Student: The target is uL13, a protein of the large ribosomal subunit. Its sequence is: MRVIDASGAIYGRLSAYVAKRLLEGEEITIVNASKAVITGNKEFIIEKFKERLDIGSVRKGPYYPKTPENILRRSIGDMLPKKITKGKEALARCRVYRNTPPDIEKEKVEKVDGVVTDKVSGIITLGDLSKELGGY

The starting binder is a nanobody: QVQLVESGGGLVQAGGSLRLSCAASGSSFILIYMGWYRQAPGKQRELVAAIARKGITDYGDFVKGRFTISRGNAKNTVYLQMNSLSVEDTAVYYCAAIGLRGPFDQVDYWGQGTQVTVSS

Where does it sit on the target?

Tutor: On a mostly helical surface, where the target's F44, F49 and I55 lie among charged residues such as E47, K48, E51 and R52. The binder's CDR2 loop covers F44, CDR1 lies alongside, and CDR3 reaches toward the target's Y11 and D78. Numbering runs sequentially along each chain, without an antibody scheme. None of these binders has been made or tested, so structures and outcomes alike are predictions.

Student: Does L100Y bring stronger predicted binding than the starting design has?

Tutor: Yes, stronger binding is predicted, and this becomes the best design so far. In CDR3, leucine touches the target's K48, E51, R52 and I55, with backbone hydrogen bonds to R52 and Y64. Tyrosine keeps only I55. Elsewhere, the binder's I30, I32 and R53 gain packing, while its Y33 loses hydrogen bonds and its K54 a salt bridge. The new packing may outweigh the losses, but the contacts give no clear explanation.

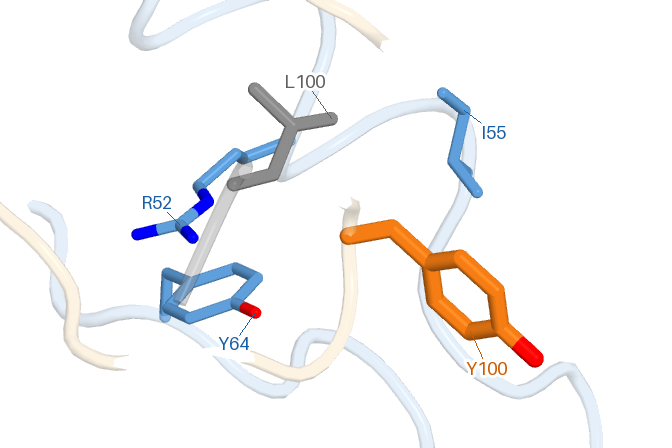
L100Y, with the old side chain gray, the new one orange, and target residues R52, I55 and Y64 blue. The close-ups each come from a single predicted structure, whose polar contacts are dashed; the description keeps to bonds found in a majority of the models.

Student: Does R53E strengthen or weaken the modelled complex?

Tutor: It weakens the modelled complex greatly. R53, in CDR2, rests against the target's E51. Glutamate would put one negative charge beside another, which probably explains why no reliable binding pose emerges.

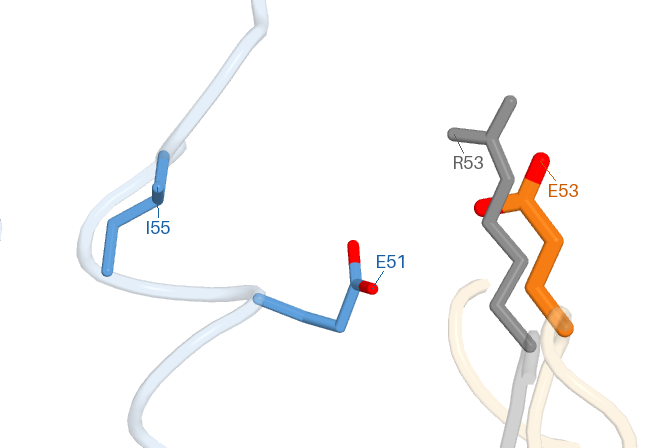
R53E beside the target's E51 and I55.

Student: Is G102W predicted to strengthen or weaken binding?

Tutor: It is predicted to weaken it sharply. This CDR3 glycine hydrogen-bonds through its backbone to the target's R52, and the variant has no dependable placement. The loop may lack room for an indole ring, or need glycine's flexibility.

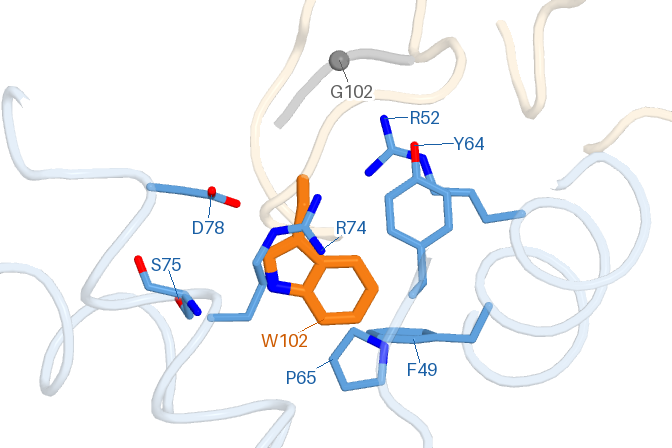
G102W overlaid on the earlier pose, with the target's R52, Y64 and D78.

Student: Does F104W undermine what the best design so far does well?

Tutor: Yes, predicted binding suffers badly. F104, in CDR3, nestles against the target's F49, R52 and Y64. Tryptophan is also aromatic, yet yields no convincing pose, suggesting that this space fits only the smaller ring.

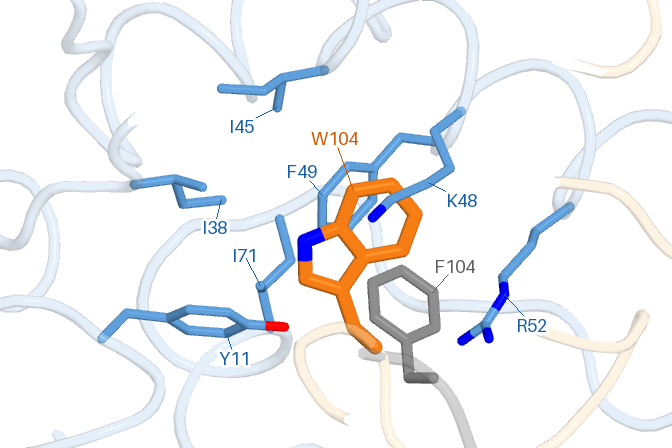
F104W among the target's Y11, K48, F49 and R52.

Student: A52N: good idea or bad idea for binding?

Tutor: Bad idea; predicted binding drops. The CDR2 alanine touches the target's F44 and E47, whereas asparagine leaves the pose uncertain. Burying a polar amide against a phenyl ring may cost more than it returns.

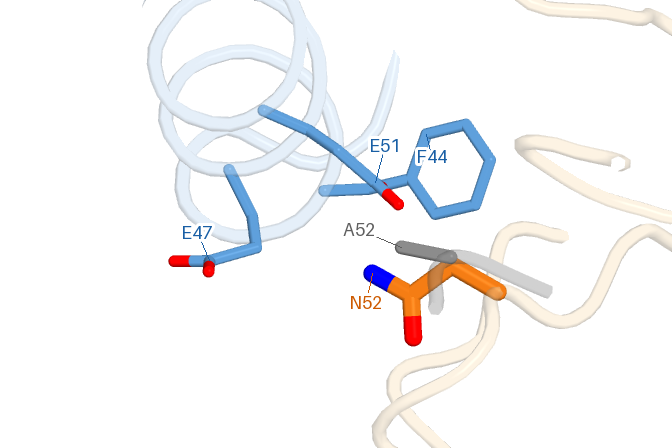
A52N near the target's F44, E47 and E51.

Student: Do G102M and D108W together bring stronger binding?

Tutor: No, computed binding is far weaker, with no trustworthy pose. Both sit in CDR3, where G102 bonds to the target's R52 and D108 has no consistent partner. Losing glycine is a plausible cause, but D108W could contribute.

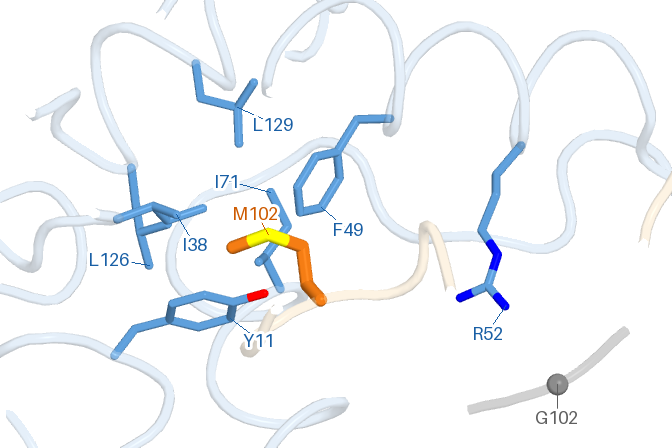
G102M overlaid on the earlier pose, with the target's Y11, F49 and R52.

Student: Does I51Y with K54G strengthen or weaken the complex?

Tutor: It weakens the predicted complex severely. In CDR2, I51 only grazes the target's F44, while K54 lies against E47. The variant finds no settled position. Removing a positive side chain near acidic residues could hurt, as could crowding the loop with tyrosine.

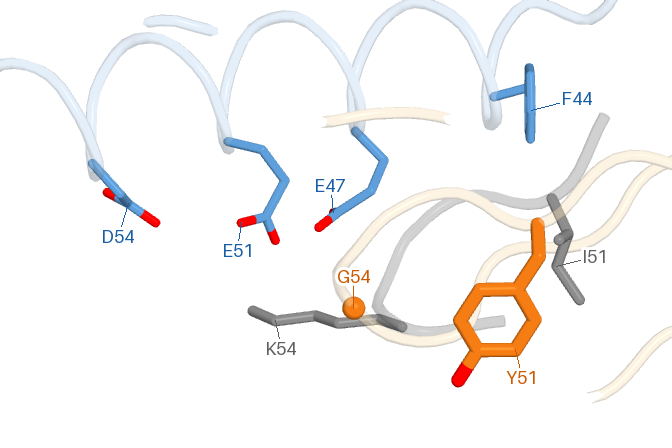
I51Y and K54G with the target's F44, E47, E51 and D54.

Student: Is G102Y expected to strengthen or weaken binding?

Tutor: It is expected to weaken it greatly. Glycine's backbone bond to the target's R52 gives way to an uncertain pose. Tryptophan, methionine and tyrosine all add bulk, so a tight turn that needs glycine would fit all three variants.

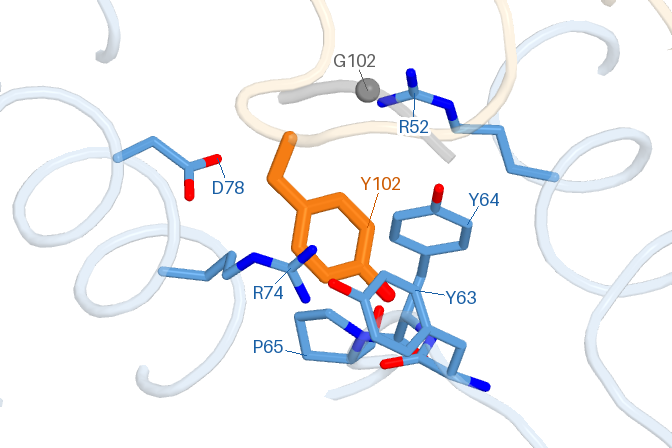
G102Y overlaid on the earlier pose, with the target's R52, Y64 and D78.

Student: Does T57F with D105W undermine the best design so far?

Tutor: Yes, heavily, according to the prediction. T57 in CDR2 brushes the target's N41 and F44, and D105 in CDR3 leans on Y11. With two large aromatics, no credible pose appears. Either might crowd the interface, and their effects cannot be separated.

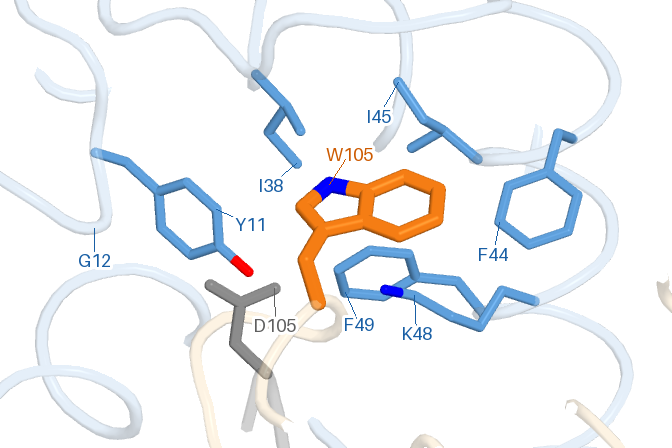
D105W overlaid on the earlier pose, with the target's Y11, G12 and F44.

Student: Is D58Y a good or bad idea?

Tutor: A bad one; predicted affinity falls steeply. D58, in CDR2, sits against the target's N41 and F44. Tyrosine could in principle stack with F44, but the variant has no clear pose, perhaps because the ring is too large here.

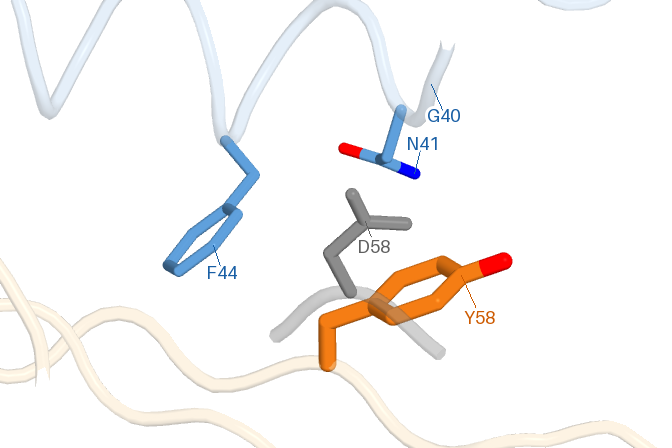
D58Y beside the target's G40, N41 and F44.

Student: Does Y100R bring stronger binding than the best design so far?

Tutor: No, predicted binding weakens. Arginine keeps tyrosine's contact with the target's I55 and adds a salt bridge to E51. However, the pose shifts: the binder's Y33 and F104 gain packing, while its I30, I32 and R53 lose theirs. A new salt bridge apparently does not repay that rearrangement.

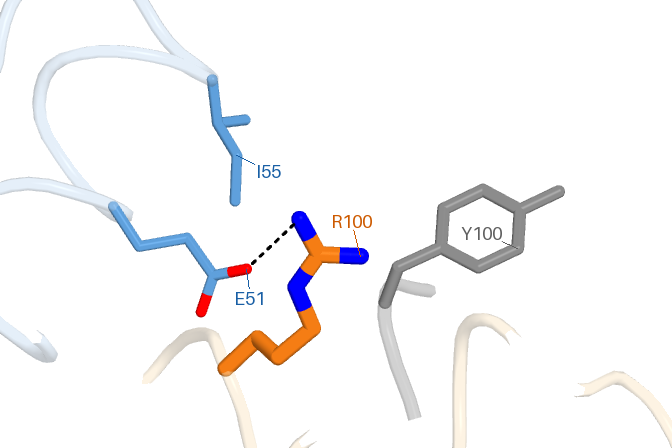
Y100R with the target's E51 and I55.

Student: Do I32L and I98D strengthen or weaken the complex?

Tutor: They weaken the computed complex, leaving its arrangement unclear. I32 in CDR1 contacts the target's K48, E51 and R52, while I98 in CDR3 skims K48 and R52. Leucine's different branching may fit poorly, or aspartate may be costly to bury despite the positive charges nearby.

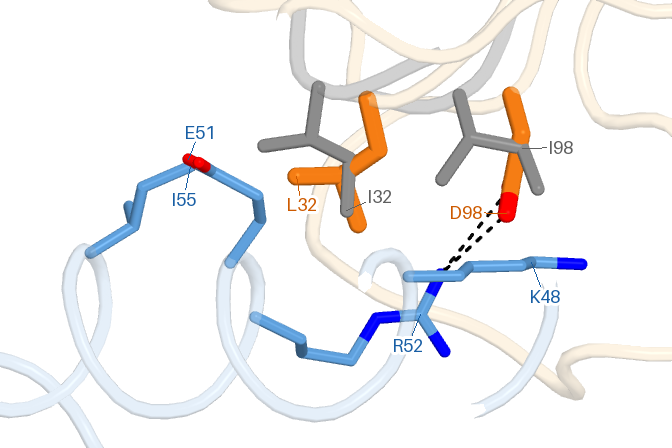
I32L and I98D with the target's K48, E51, R52 and I55.

Student: Is A52L predicted to strengthen or weaken binding?

Tutor: It is predicted to strengthen it, and joins L100Y in the best design so far. Leucine keeps alanine's contacts with the target's F44 and E47 and extends to K48 and E51, probably covering their hydrocarbon stems. The binder's Y100 also gains hydrogen bonds to the target backbone at G61 and P62, although binder residues Y33, R53 and K54 lose some packing.

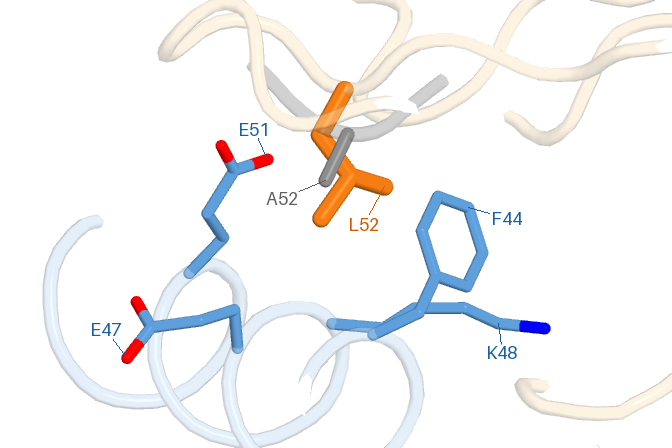
A52L among the target's F44, E47, K48 and E51.

Student: Does L52V undermine that design?

Tutor: Yes, predicted binding declines. Valine touches the same target residues, F44, E47, K48 and E51, while neighbouring CDR2 contacts reshuffle. The shorter side chain may fill the space less well, though the contacts alone do not show why.

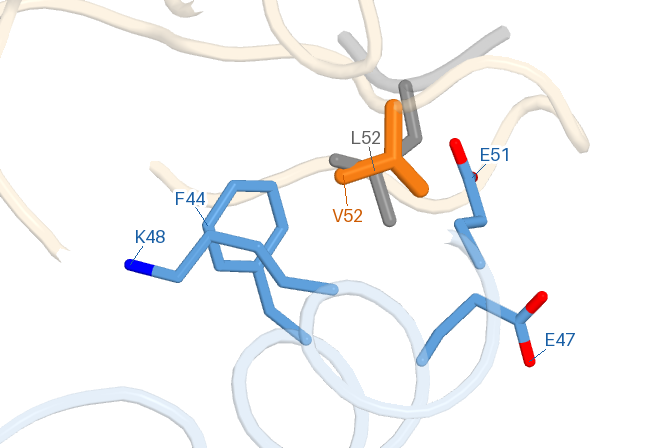
L52V among the target's F44, E47, K48 and E51.

Student: P103D: good or bad for binding?

Tutor: Bad; expected affinity drops. This CDR3 proline makes a backbone hydrogen bond to the target's R52. Aspartate loses it and sits against the target's D78. Repulsion between the acids, and perhaps a looser loop, seem to outweigh a new contact from binder R101 to target P62.

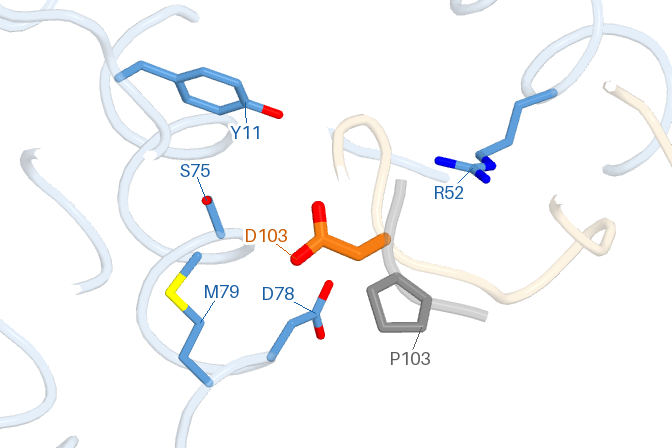
P103D near the target's R52, D78 and M79.

Student: Do K54R and Y100L together bring stronger binding?

Tutor: Yes, much stronger binding is predicted, and both are carried forward. In CDR2, arginine keeps lysine's contacts with the target's E51 and its salt bridge to D54, and adds packing against D54. Leucine at 100 gives up tyrosine's contacts with target G56, G61, P62 and Y64, but stays against R52 and I55 and gains a backbone bond to R52.

The binder's G99 and P103 lose their bonds to that arginine, while its R101 trades an unfavorable approach to target R59 for a salt bridge with D78. Better charge pairing may help, but neither change can take the credit alone.

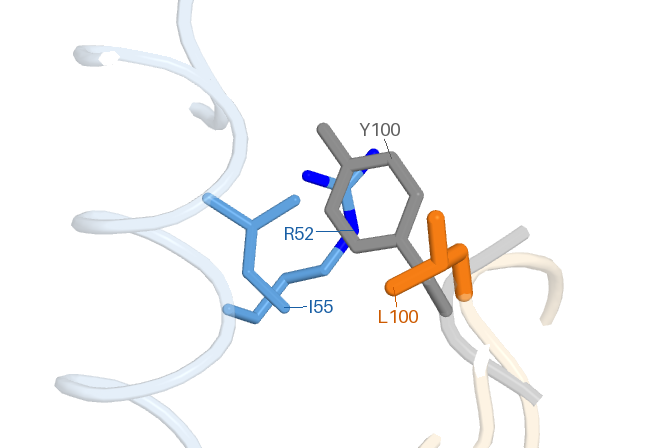
Y100L with the target's R52 and I55.

Student: Does L52T with D58G strengthen or weaken the complex?

Tutor: It weakens the modelled complex drastically, and no firm pose remains. L52 spans the target's F44, E47, K48 and E51, and D58 also touches F44. Shortening both side chains probably strips packing from around that ring.

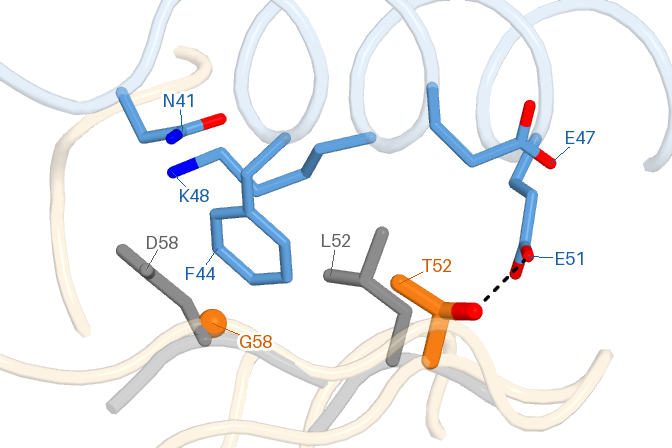
L52T and D58G with the target's N41, F44, E47, K48 and E51.

Student: Is D58N predicted to strengthen or weaken binding?

Tutor: It is predicted to weaken it. Asparagine rests on the target's F44 just as aspartate does. The lost charge might matter, but the contacts leave this result unexplained.

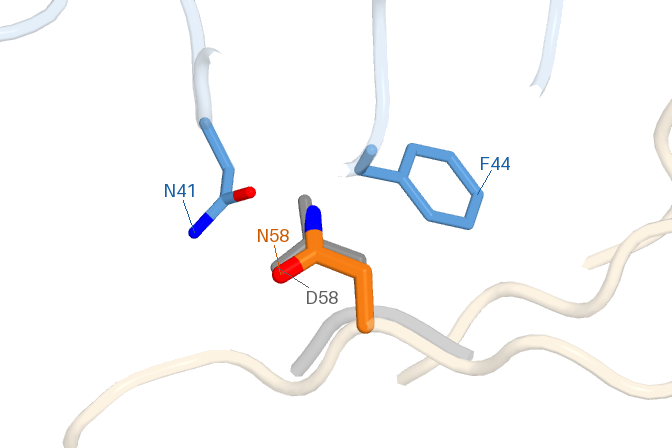
D58N beside the target's N41 and F44.

Student: Which design comes out best overall?

Tutor: The one carrying A52L and K54R, with position 100 back to leucine. It is predicted to bind far better than the starting design, with a confidently modelled interface. Its sequence is: QVQLVESGGGLVQAGGSLRLSCAASGSSFILIYMGWYRQAPGKQRELVAAILRRGITDYGDFVKGRFTISRGNAKNTVYLQMNSLSVEDTAVYYCAAIGLRGPFDQVDYWGQGTQVTVSS

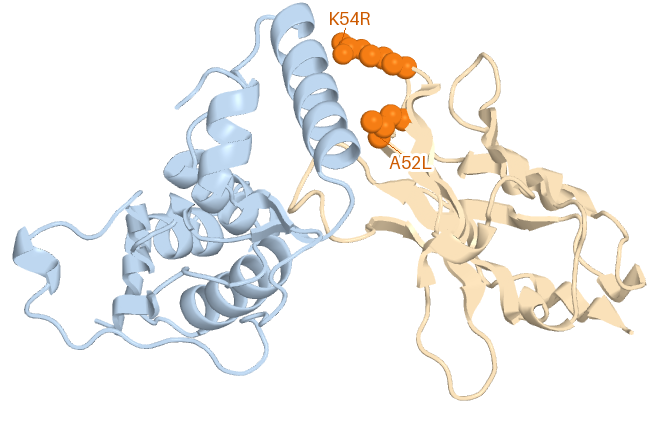
The final complex, with the target pale blue, the binder pale orange, and the side chains changed by A52L and K54R as orange spheres.

Student: So what does this target want from a binder?

Tutor: The predictions favor close, moderately sized packing around the target's F44, supplied by the binder's Y33, A50, L52 and D58. Leucine does best among the residues tried at 52, and aspartate at 58. They also favor positive side chains at binder positions 53 and 54, facing the target's acidic E51 and D54.

In CDR3, they favor glycine at 102, proline at 103 and phenylalanine at 104, with R101 pairing with the target's D78. Position 100 suits leucine or tyrosine against the target's I55, and the better choice may depend on the surrounding residues.

They argue against acids beside the target's E51 or D78, a small polar residue at binder position 52, and extra bulk at 58, 102 or 104.